Side-chain swaps in a nanobody against MTH_191

A loop tyrosine, just beyond the end of a helix, was the most distinctive residue of the site considered here on MTH_191, a putative glutamine amidotransferase from Methanothermobacter thermautotrophicus. The binder was a 119-residue nanobody, and each mutant was built on the incumbent, the best design up to that point. All structures and binding effects described here were predicted by computation, not measured.

Target sequence: CGIAGVVYKDGKLHSVGADMTRMLHALQHRGPDSAGFAIYGGLGLEENDYLLNIEVKDKPGLLDMVKETVELVSPIGSDEVIPSVENHIIYRCRITLESFSQLKPLIMDIDSIDDVIVLNGSHSFEMIKDVGSVLEIADRYDTWSKKGTHAIGHTRFSTESIVDRYHAHPFQSYIIPDITVVHNGQITNYWKIREPLERKGHIFETNNDTECIVHYVADKLASGYSLEEALEQSVKDMDGPFSYIVGTPQGVGIAKDQLGLRPGVMAENDEVFAVASEEVSLREVMDTSEVEQISPGEVRVYEI

Starting nanobody: EVQLVESGGGLVQPGGSLRLSCAASGFTFSSYAMAWYRQAPGKGRELVAGISSGGSTDYADSVKGRFTISRDNAKNTLYLQMNSLRPEDTAVYYCTARIWTHSGYSDYWGQGTLVTVSS

A model of the two together, with the target as the first chain:
Amino acid sequence: CGIAGVVYKDGKLHSVGADMTRMLHALQHRGPDSAGFAIYGGLGLEENDYLLNIEVKDKPGLLDMVKETVELVSPIGSDEVIPSVENHIIYRCRITLESFSQLKPLIMDIDSIDDVIVLNGSHSFEMIKDVGSVLEIADRYDTWSKKGTHAIGHTRFSTESIVDRYHAHPFQSYIIPDITVVHNGQITNYWKIREPLERKGHIFETNNDTECIVHYVADKLASGYSLEEALEQSVKDMDGPFSYIVGTPQGVGIAKDQLGLRPGVMAENDEVFAVASEEVSLREVMDTSEVEQISPGEVRVYEI
Amino acid sequence: EVQLVESGGGLVQPGGSLRLSCAASGFTFSSYAMAWYRQAPGKGRELVAGISSGGSTDYADSVKGRFTISRDNAKNTLYLQMNSLRPEDTAVYYCTARIWTHSGYSDYWGQGTLVTVSS
Repeated sequence: CGIAGVVYKDGKLHSVGADMTRMLHALQHRGPDSAGFAIYGGLGLEENDYLLNIEVKDKPGLLDMVKETVELVSPIGSDEVIPSVENHIIYRCRITLESFSQLKPLIMDIDSIDDVIVLNGSHSFEMIKDVGSVLEIADRYDTWSKKGTHAIGHTRFSTESIVDRYHAHPFQSYIIPDITVVHNGQITNYWKIREPLERKGHIFETNNDTECIVHYVADKLASGYSLEEALEQSVKDMDGPFSYIVGTPQGVGIAKDQLGLRPGVMAENDEVFAVASEEVSLREVMDTSEVEQISPGEVRVYEI
Repeated sequence: EVQLVESGGGLVQPGGSLRLSCAASGFTFSSYAMAWYRQAPGKGRELVAGISSGGSTDYADSVKGRFTISRDNAKNTLYLQMNSLRPEDTAVYYCTARIWTHSGYSDYWGQGTLVTVSS
């Protein structure tokens, strides 16, 4: 598994989709099984608008059922259908909600339709995740043309786990708006972290430790912690070899476990901050002459 | 306009207690997270305690068991009950609000209230 992040400090639109595509491609060493992107800052949605990203089995009448379900809550604005592999399409549509709190209930209603899975809903970032190689996914979704202010990404090869679109990184939490995480490693005290979050009423949809991370960070933010403080506390609370990158509408954060066993590097110049599992990935977006290793227990936050 | 106004600071002896208040206006108070931060002379700001819109609380290790954060949504007021005060608690205490916008979230800060713990 490989993770990467890029931030343009000026807060303007740059070709972060192309940047992330090159960074993730550089991290693929074996036969690929999935890749994912969260691309922030380029959607340009109006204040109360959200983009839904829905996996729909390619069969007669099903997409119409999805649209009818959405239309019970919101008129559909612009939409598109992206053909994908394994007899599925990806349906994307712009909707308008009165508040963020309406988003998760709508997602749950759509998810109740057989052969339909909502991959995400968001306001400030575009999620692209699918099965296949980085280049196949980039061509399918045209990641090369996507612009934004910052992005995070993940590439995975699996010899043992189920490969599907929903369980690819990034993972998203709906505790607060538009928080995503990509992760490399393992949280060895996963259940100890999960249990308090469930006691607060947070719902877990998977047993994936990356979902646990994103809910943990989102919960701390929802309790008034800064991103840096949330990440610092996670390093104290979580056990095991891990590195993760969190995306927010304002920027990115990086955390590495106290043992520091997973490789991670970062670099910065006047224009760009970048982080990746491997130096070869950083070289895709900047000169690597001033590359830093991420230290054991280190937290770093870049907000625009 | 979001406004946060702290009160209740003052001089207190070690082992004493103070209760800080933060009056909030300009937003729907009950919908958002609130927190107390402090800044000792020559140091950066640090989180003291946070409380979610739903009332879940969290505390810095240095104050756990001694300080209690609470909120009164009917009065749009955040509180910090500080017991067993120590000289190292001396700082300017700030009330903060985290307000979700459609493009993310923003933090707002009060002007602060000074707490001095000395004999």

1. The S106T mutant was predicted to bind less tightly than the starting design, though with some doubt. The swap added a methyl group in CDR3, but neither design settled into a reliable pose, so no contacts could explain the result.

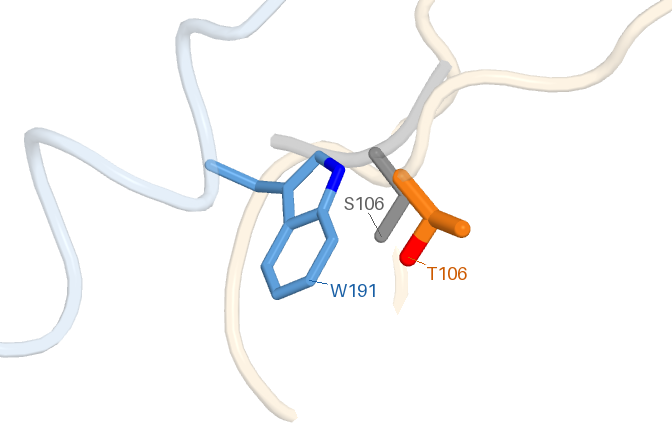
S106T near target Trp191, with the old binder laid onto the new pose, the old side chain gray, the new one orange and the target blue. Each close-up shows one of several predicted models, with close polar atoms joined by dashes; the text follows the consensus of the predictions, so the two can differ.

2. According to the model, R98Y+W100Y+G104R likely diminished binding. These swaps relocated a positive charge within CDR3, changed its aromatic rings and removed a flexible glycine. The nanobody's placement remained uncertain, and the starting design was retained.

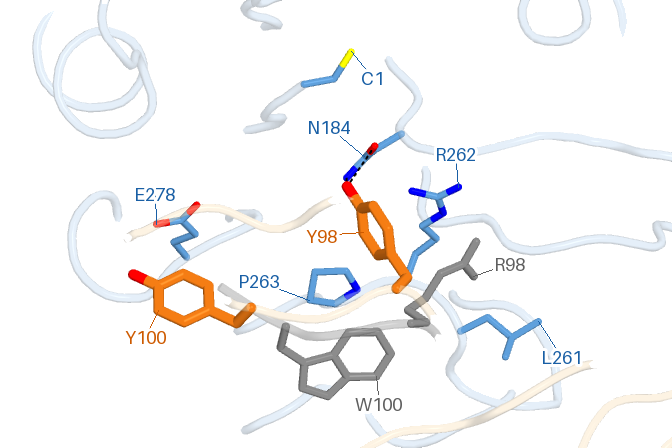
R98Y and W100Y, with the old binder overlaid on the new pose, near target Cys1, Asn184, Arg262 and Glu278.

3. For I51Y+D58Y+W100A, computed affinity seemed lower than the incumbent's. CDR2 gained two tyrosines and lost an acid, while CDR3 lost its tryptophan. Again there was no dependable interface to interpret, and the swaps were dropped.

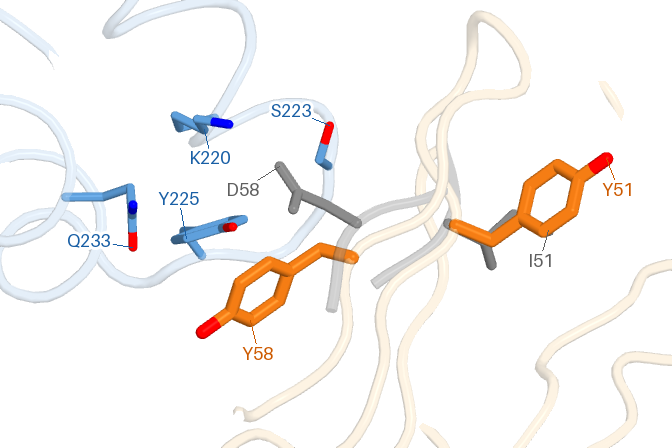
D58Y and I51Y with target Lys220, Ser223, Tyr225 and Gln233.

4. The outcome of S56N+T96V+D107Q was a large gain in predicted binding. The nanobody now took a defined pose, with its Asn56 in CDR2 resting against target Lys200. Val96 and Gln107 in CDR3 made no consistent contact with the target. Valine's preference for strands, or the removal of the charge at 107, may have helped position that loop, but no swap was tested alone. This mutant became the incumbent.

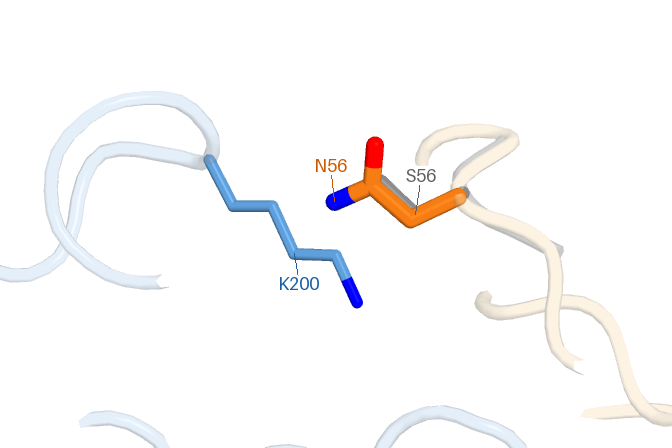
S56N beside target Lys200.

5. When Q107K was made, modelled binding was far poorer. The defined pose vanished, although the binder's Gln107 had held no steady contact that could account for this. A positive charge near the base of CDR3 may have disturbed the loop or its approach to the target. Glutamine stayed.

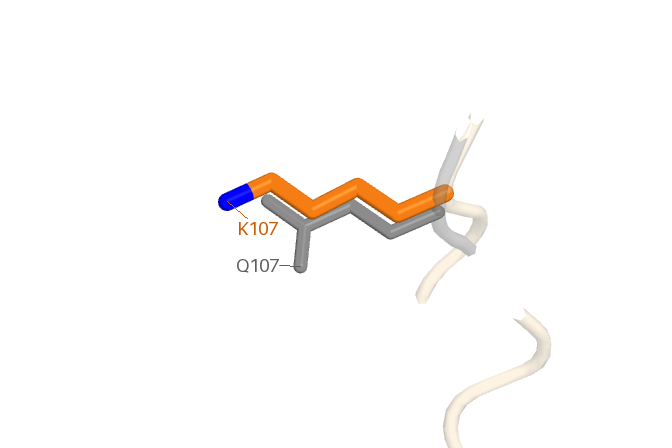
Q107K, with no target residue near enough to draw.

6. The calculations indicated that D58W+T101F disfavored complex formation. In CDR2, Asp58 had formed a salt bridge with target Lys220 and a hydrogen bond to target Tyr225. Tryptophan lay against target Ser223, Gly224 and Tyr225 but replaced neither bond, a plausible reason for the loss. In CDR3, Phe101 only grazed target Pro177, much as threonine had. Framework contacts shifted too, with binder Tyr37 no longer resting on target Glu229. Neither swap was kept.

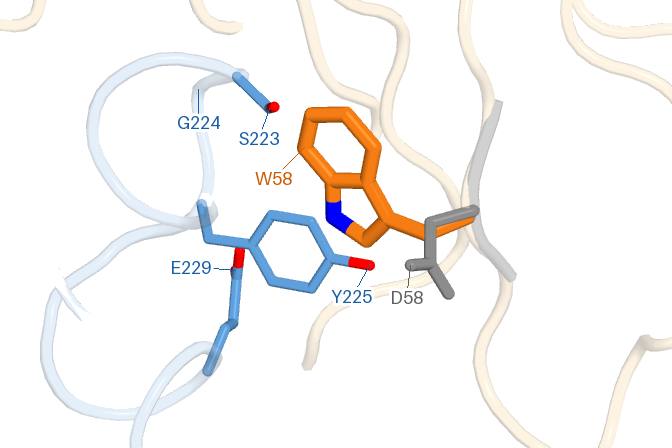
D58W, with the old binder overlaid on the new pose, beside target Ser223, Gly224, Tyr225 and Glu229.

7. The A35S+Q107S mutant was predicted to bind more tightly than the incumbent, and replaced it. Ser35 in CDR1 brushed target Gly224 just as alanine had, and binder position 107 still had no steady partner. Elsewhere, binder Arg98 gave up a salt bridge to target Glu229 and leaned on target Tyr225, while binder Ile51 lost a backbone hydrogen bond to target Ser223. These mixed changes did not clearly explain the gain.

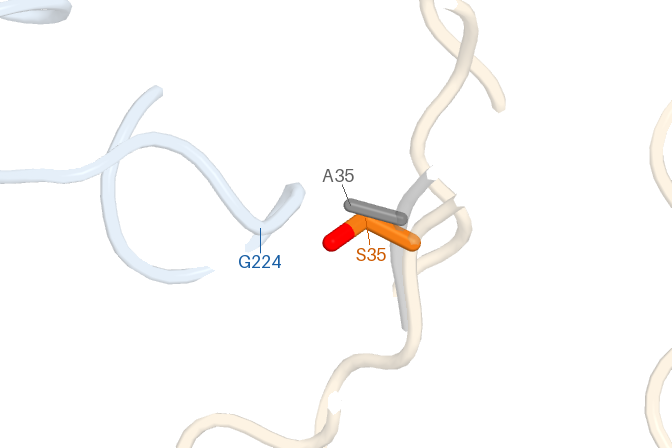
A35S beside target Gly224.

8. By the model's account, N56R+W100I+T101L+H102T diminished binding. In CDR3, His102 had hydrogen-bonded to target His123 and the backbone of target Glu47, and through its own backbone to target Ser124. Threonine still touched target Tyr50 and His123 but made none of those bonds, which may have outweighed a new hydrogen bond from binder Arg56 to the backbone of target Lys200. The binder's Ile100 preserved the tryptophan's hydrophobic contacts with target Ile176 and Leu221, and its Leu101 stayed peripheral. The incumbent stood.

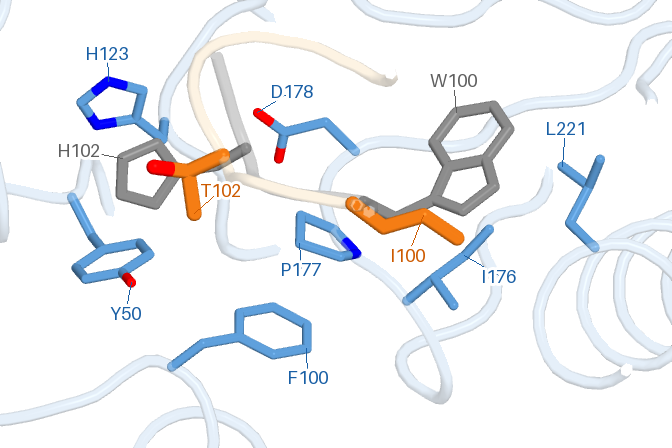
H102T and W100I among target Tyr50, His123, Ile176, Pro177 and Leu221.

9. For A33L+W100V+H102Y+G104H, computed affinity was far lower than the incumbent's, and no reliable pose survived. Binder Ala33 had skimmed the target from Leu221 to Gly224, and binder Gly104 had skimmed target Pro249 and Gln250. Enlarging both while replacing the well-engaged Trp100 and His102 of CDR3 may have spoiled the fit, though no single swap could be blamed. All were discarded.

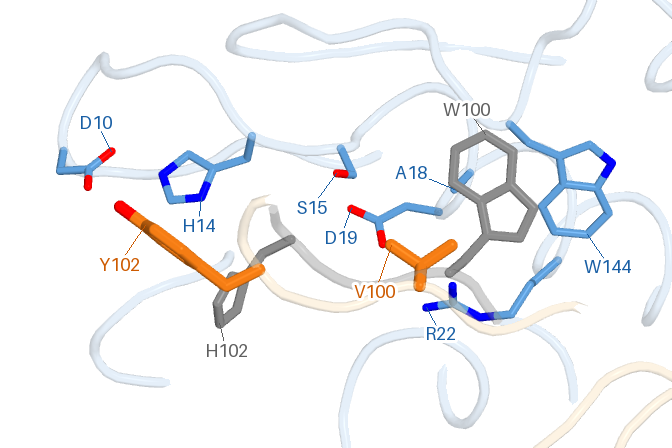
H102Y and W100V, with the old binder overlaid on the new pose, near target His14, Asp19, Arg22 and Trp144.

10. The result of S31D+A33I+S53T+D58E+S107Q was a gain in predicted binding. Binder Glu58, a methylene longer than aspartate, formed salt bridges with target Lys200 as well as Lys220, although it lost the hydrogen bond to target Tyr225 and approached the like charge of target Asp219. In CDR1, Ile33 sat against target Ala222 and Ser223, which alanine had scarcely reached. Either change could have contributed, whereas binder positions 31, 53 and 107 made no steady contact. All five swaps passed into the new incumbent.

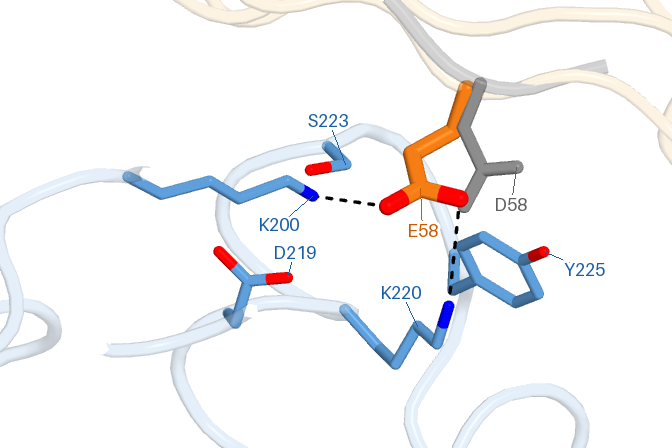
D58E with target Lys200, Asp219, Lys220, Ser223 and Tyr225.

11. With H102M+S103F, binding was expected to be comparable to the incumbent's. Binder Met102 lost the hydrogen bond to the backbone of target Glu47, but kept its own backbone bond to target Ser124 and lay against target Tyr50 and His123. Binder Phe103 met target Glu47 and His123, whereas serine had only brushed target Pro249 and Gln250. Added packing perhaps offset the lost polar contact. The incumbent was unchanged.

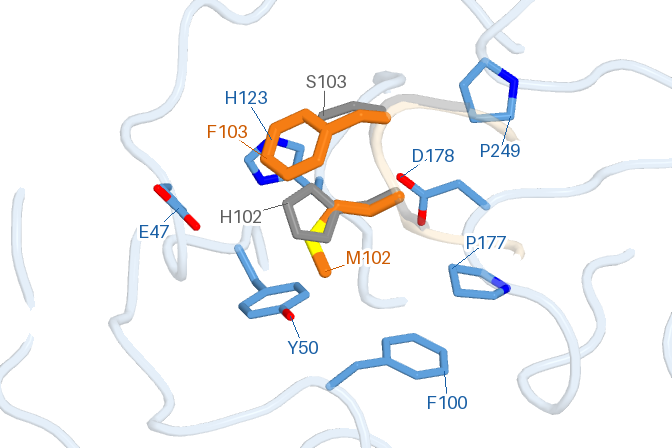
H102M and S103F among target Glu47, Tyr50, His123 and Pro249.

12. The calculations indicated that I33V+E58D was roughly neutral toward complex formation. Binder Val33 reached target Ala222 and Ser223 just as isoleucine had. Binder Asp58 lost the bridge to target Lys200, but kept the one to Lys220, regained the hydrogen bond to target Tyr225 and drew back from target Asp219. This looked like an even trade, and the swaps were not adopted.

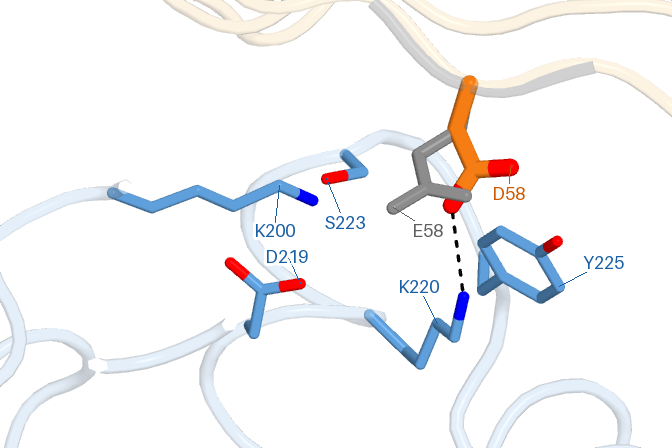
E58D with target Lys200, Asp219, Lys220, Ser223 and Tyr225.

13. The E58D+S103E mutant was predicted to bind about as tightly as the incumbent, which stayed. Aspartate made the same trade as before. Binder Glu103, like serine, only grazed target Pro249 and Gln250, so its charge apparently found no partner.

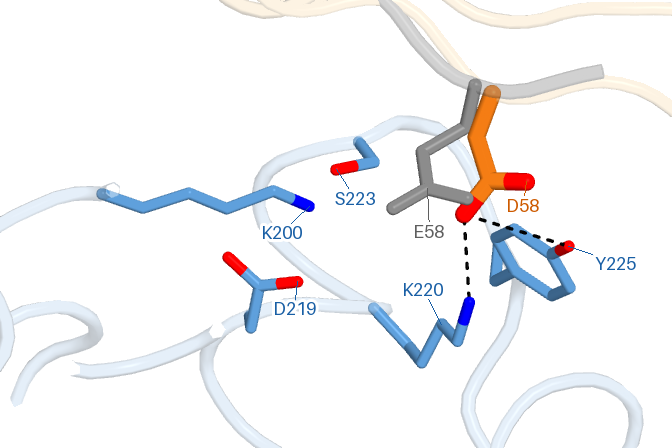
E58D beside target Lys200, Lys220 and Tyr225.

14. In the model, E58T diminished binding. Binder Thr58 still touched target Ser223 but lost the salt bridges to target Lys200 and Lys220 and the contact with Tyr225. Binder Ile33 also slipped from target Ser223, but that had happened without evident cost in mutants 11 and 13. This lone swap, which was rejected, gave the clearest reason to infer that position 58 benefited from a carboxylate.

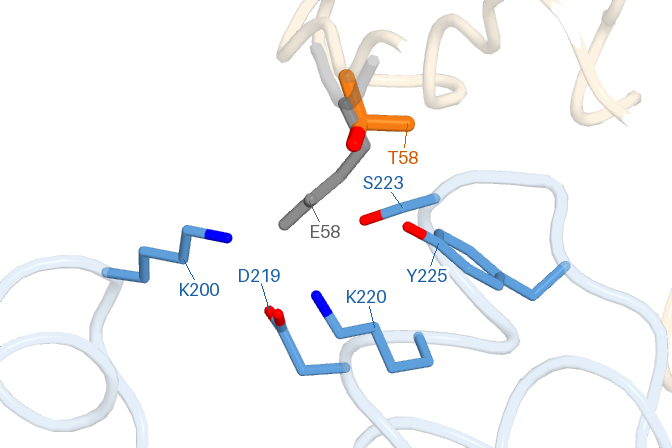
E58T with target Lys200, Asp219, Lys220, Ser223 and Tyr225.

The best design overall was mutant 10, which differed from the start by S31D+A33I+A35S+S53T+S56N+D58E+T96V+D107Q. It had a confidently modelled interface and far better predicted binding than the starting nanobody.

Final nanobody: EVQLVESGGGLVQPGGSLRLSCAASGFTFSDYIMSWYRQAPGKGRELVAGISTGGNTEYADSVKGRFTISRDNAKNTLYLQMNSLRPEDTAVYYCVARIWTHSGYSQYWGQGTLVTVSS

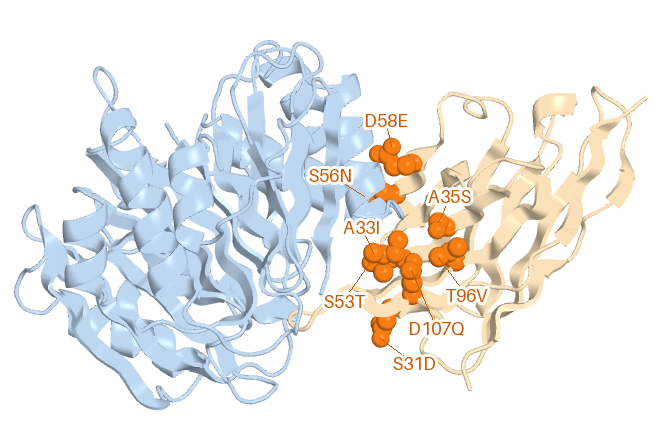
The whole final complex, with the target pale blue, the binder pale orange and side chains that differ from the start as orange spheres.

The predictions favored an acid at binder position 58, facing target Lys220 and Tyr225, with glutamate and aspartate serving about equally. At binder position 33, either branched isoleucine or valine suited target Ala222 and Ser223. Around these, binder Leu47 covered target Gly224 and Tyr225, binder Arg98 hydrogen-bonded to the backbone of target Gly224, and binder Tyr37 to target Glu229, though none was probed alone.

Further along CDR3, the favored design placed hydrophobic Trp100 on target Ile176 and Leu221, His102 against target His123, and Tyr105 in hydrogen bonds with target Gln250 and Glu303. Methionine could stand in at 102 when paired with phenylalanine at 103, a tolerant position. At binder position 107, the predictions favored neutral glutamine or serine. They argued against lysine there, against giving up the acid at 58 and, less certainly, against replacing the binder's Trp100 and His102 together.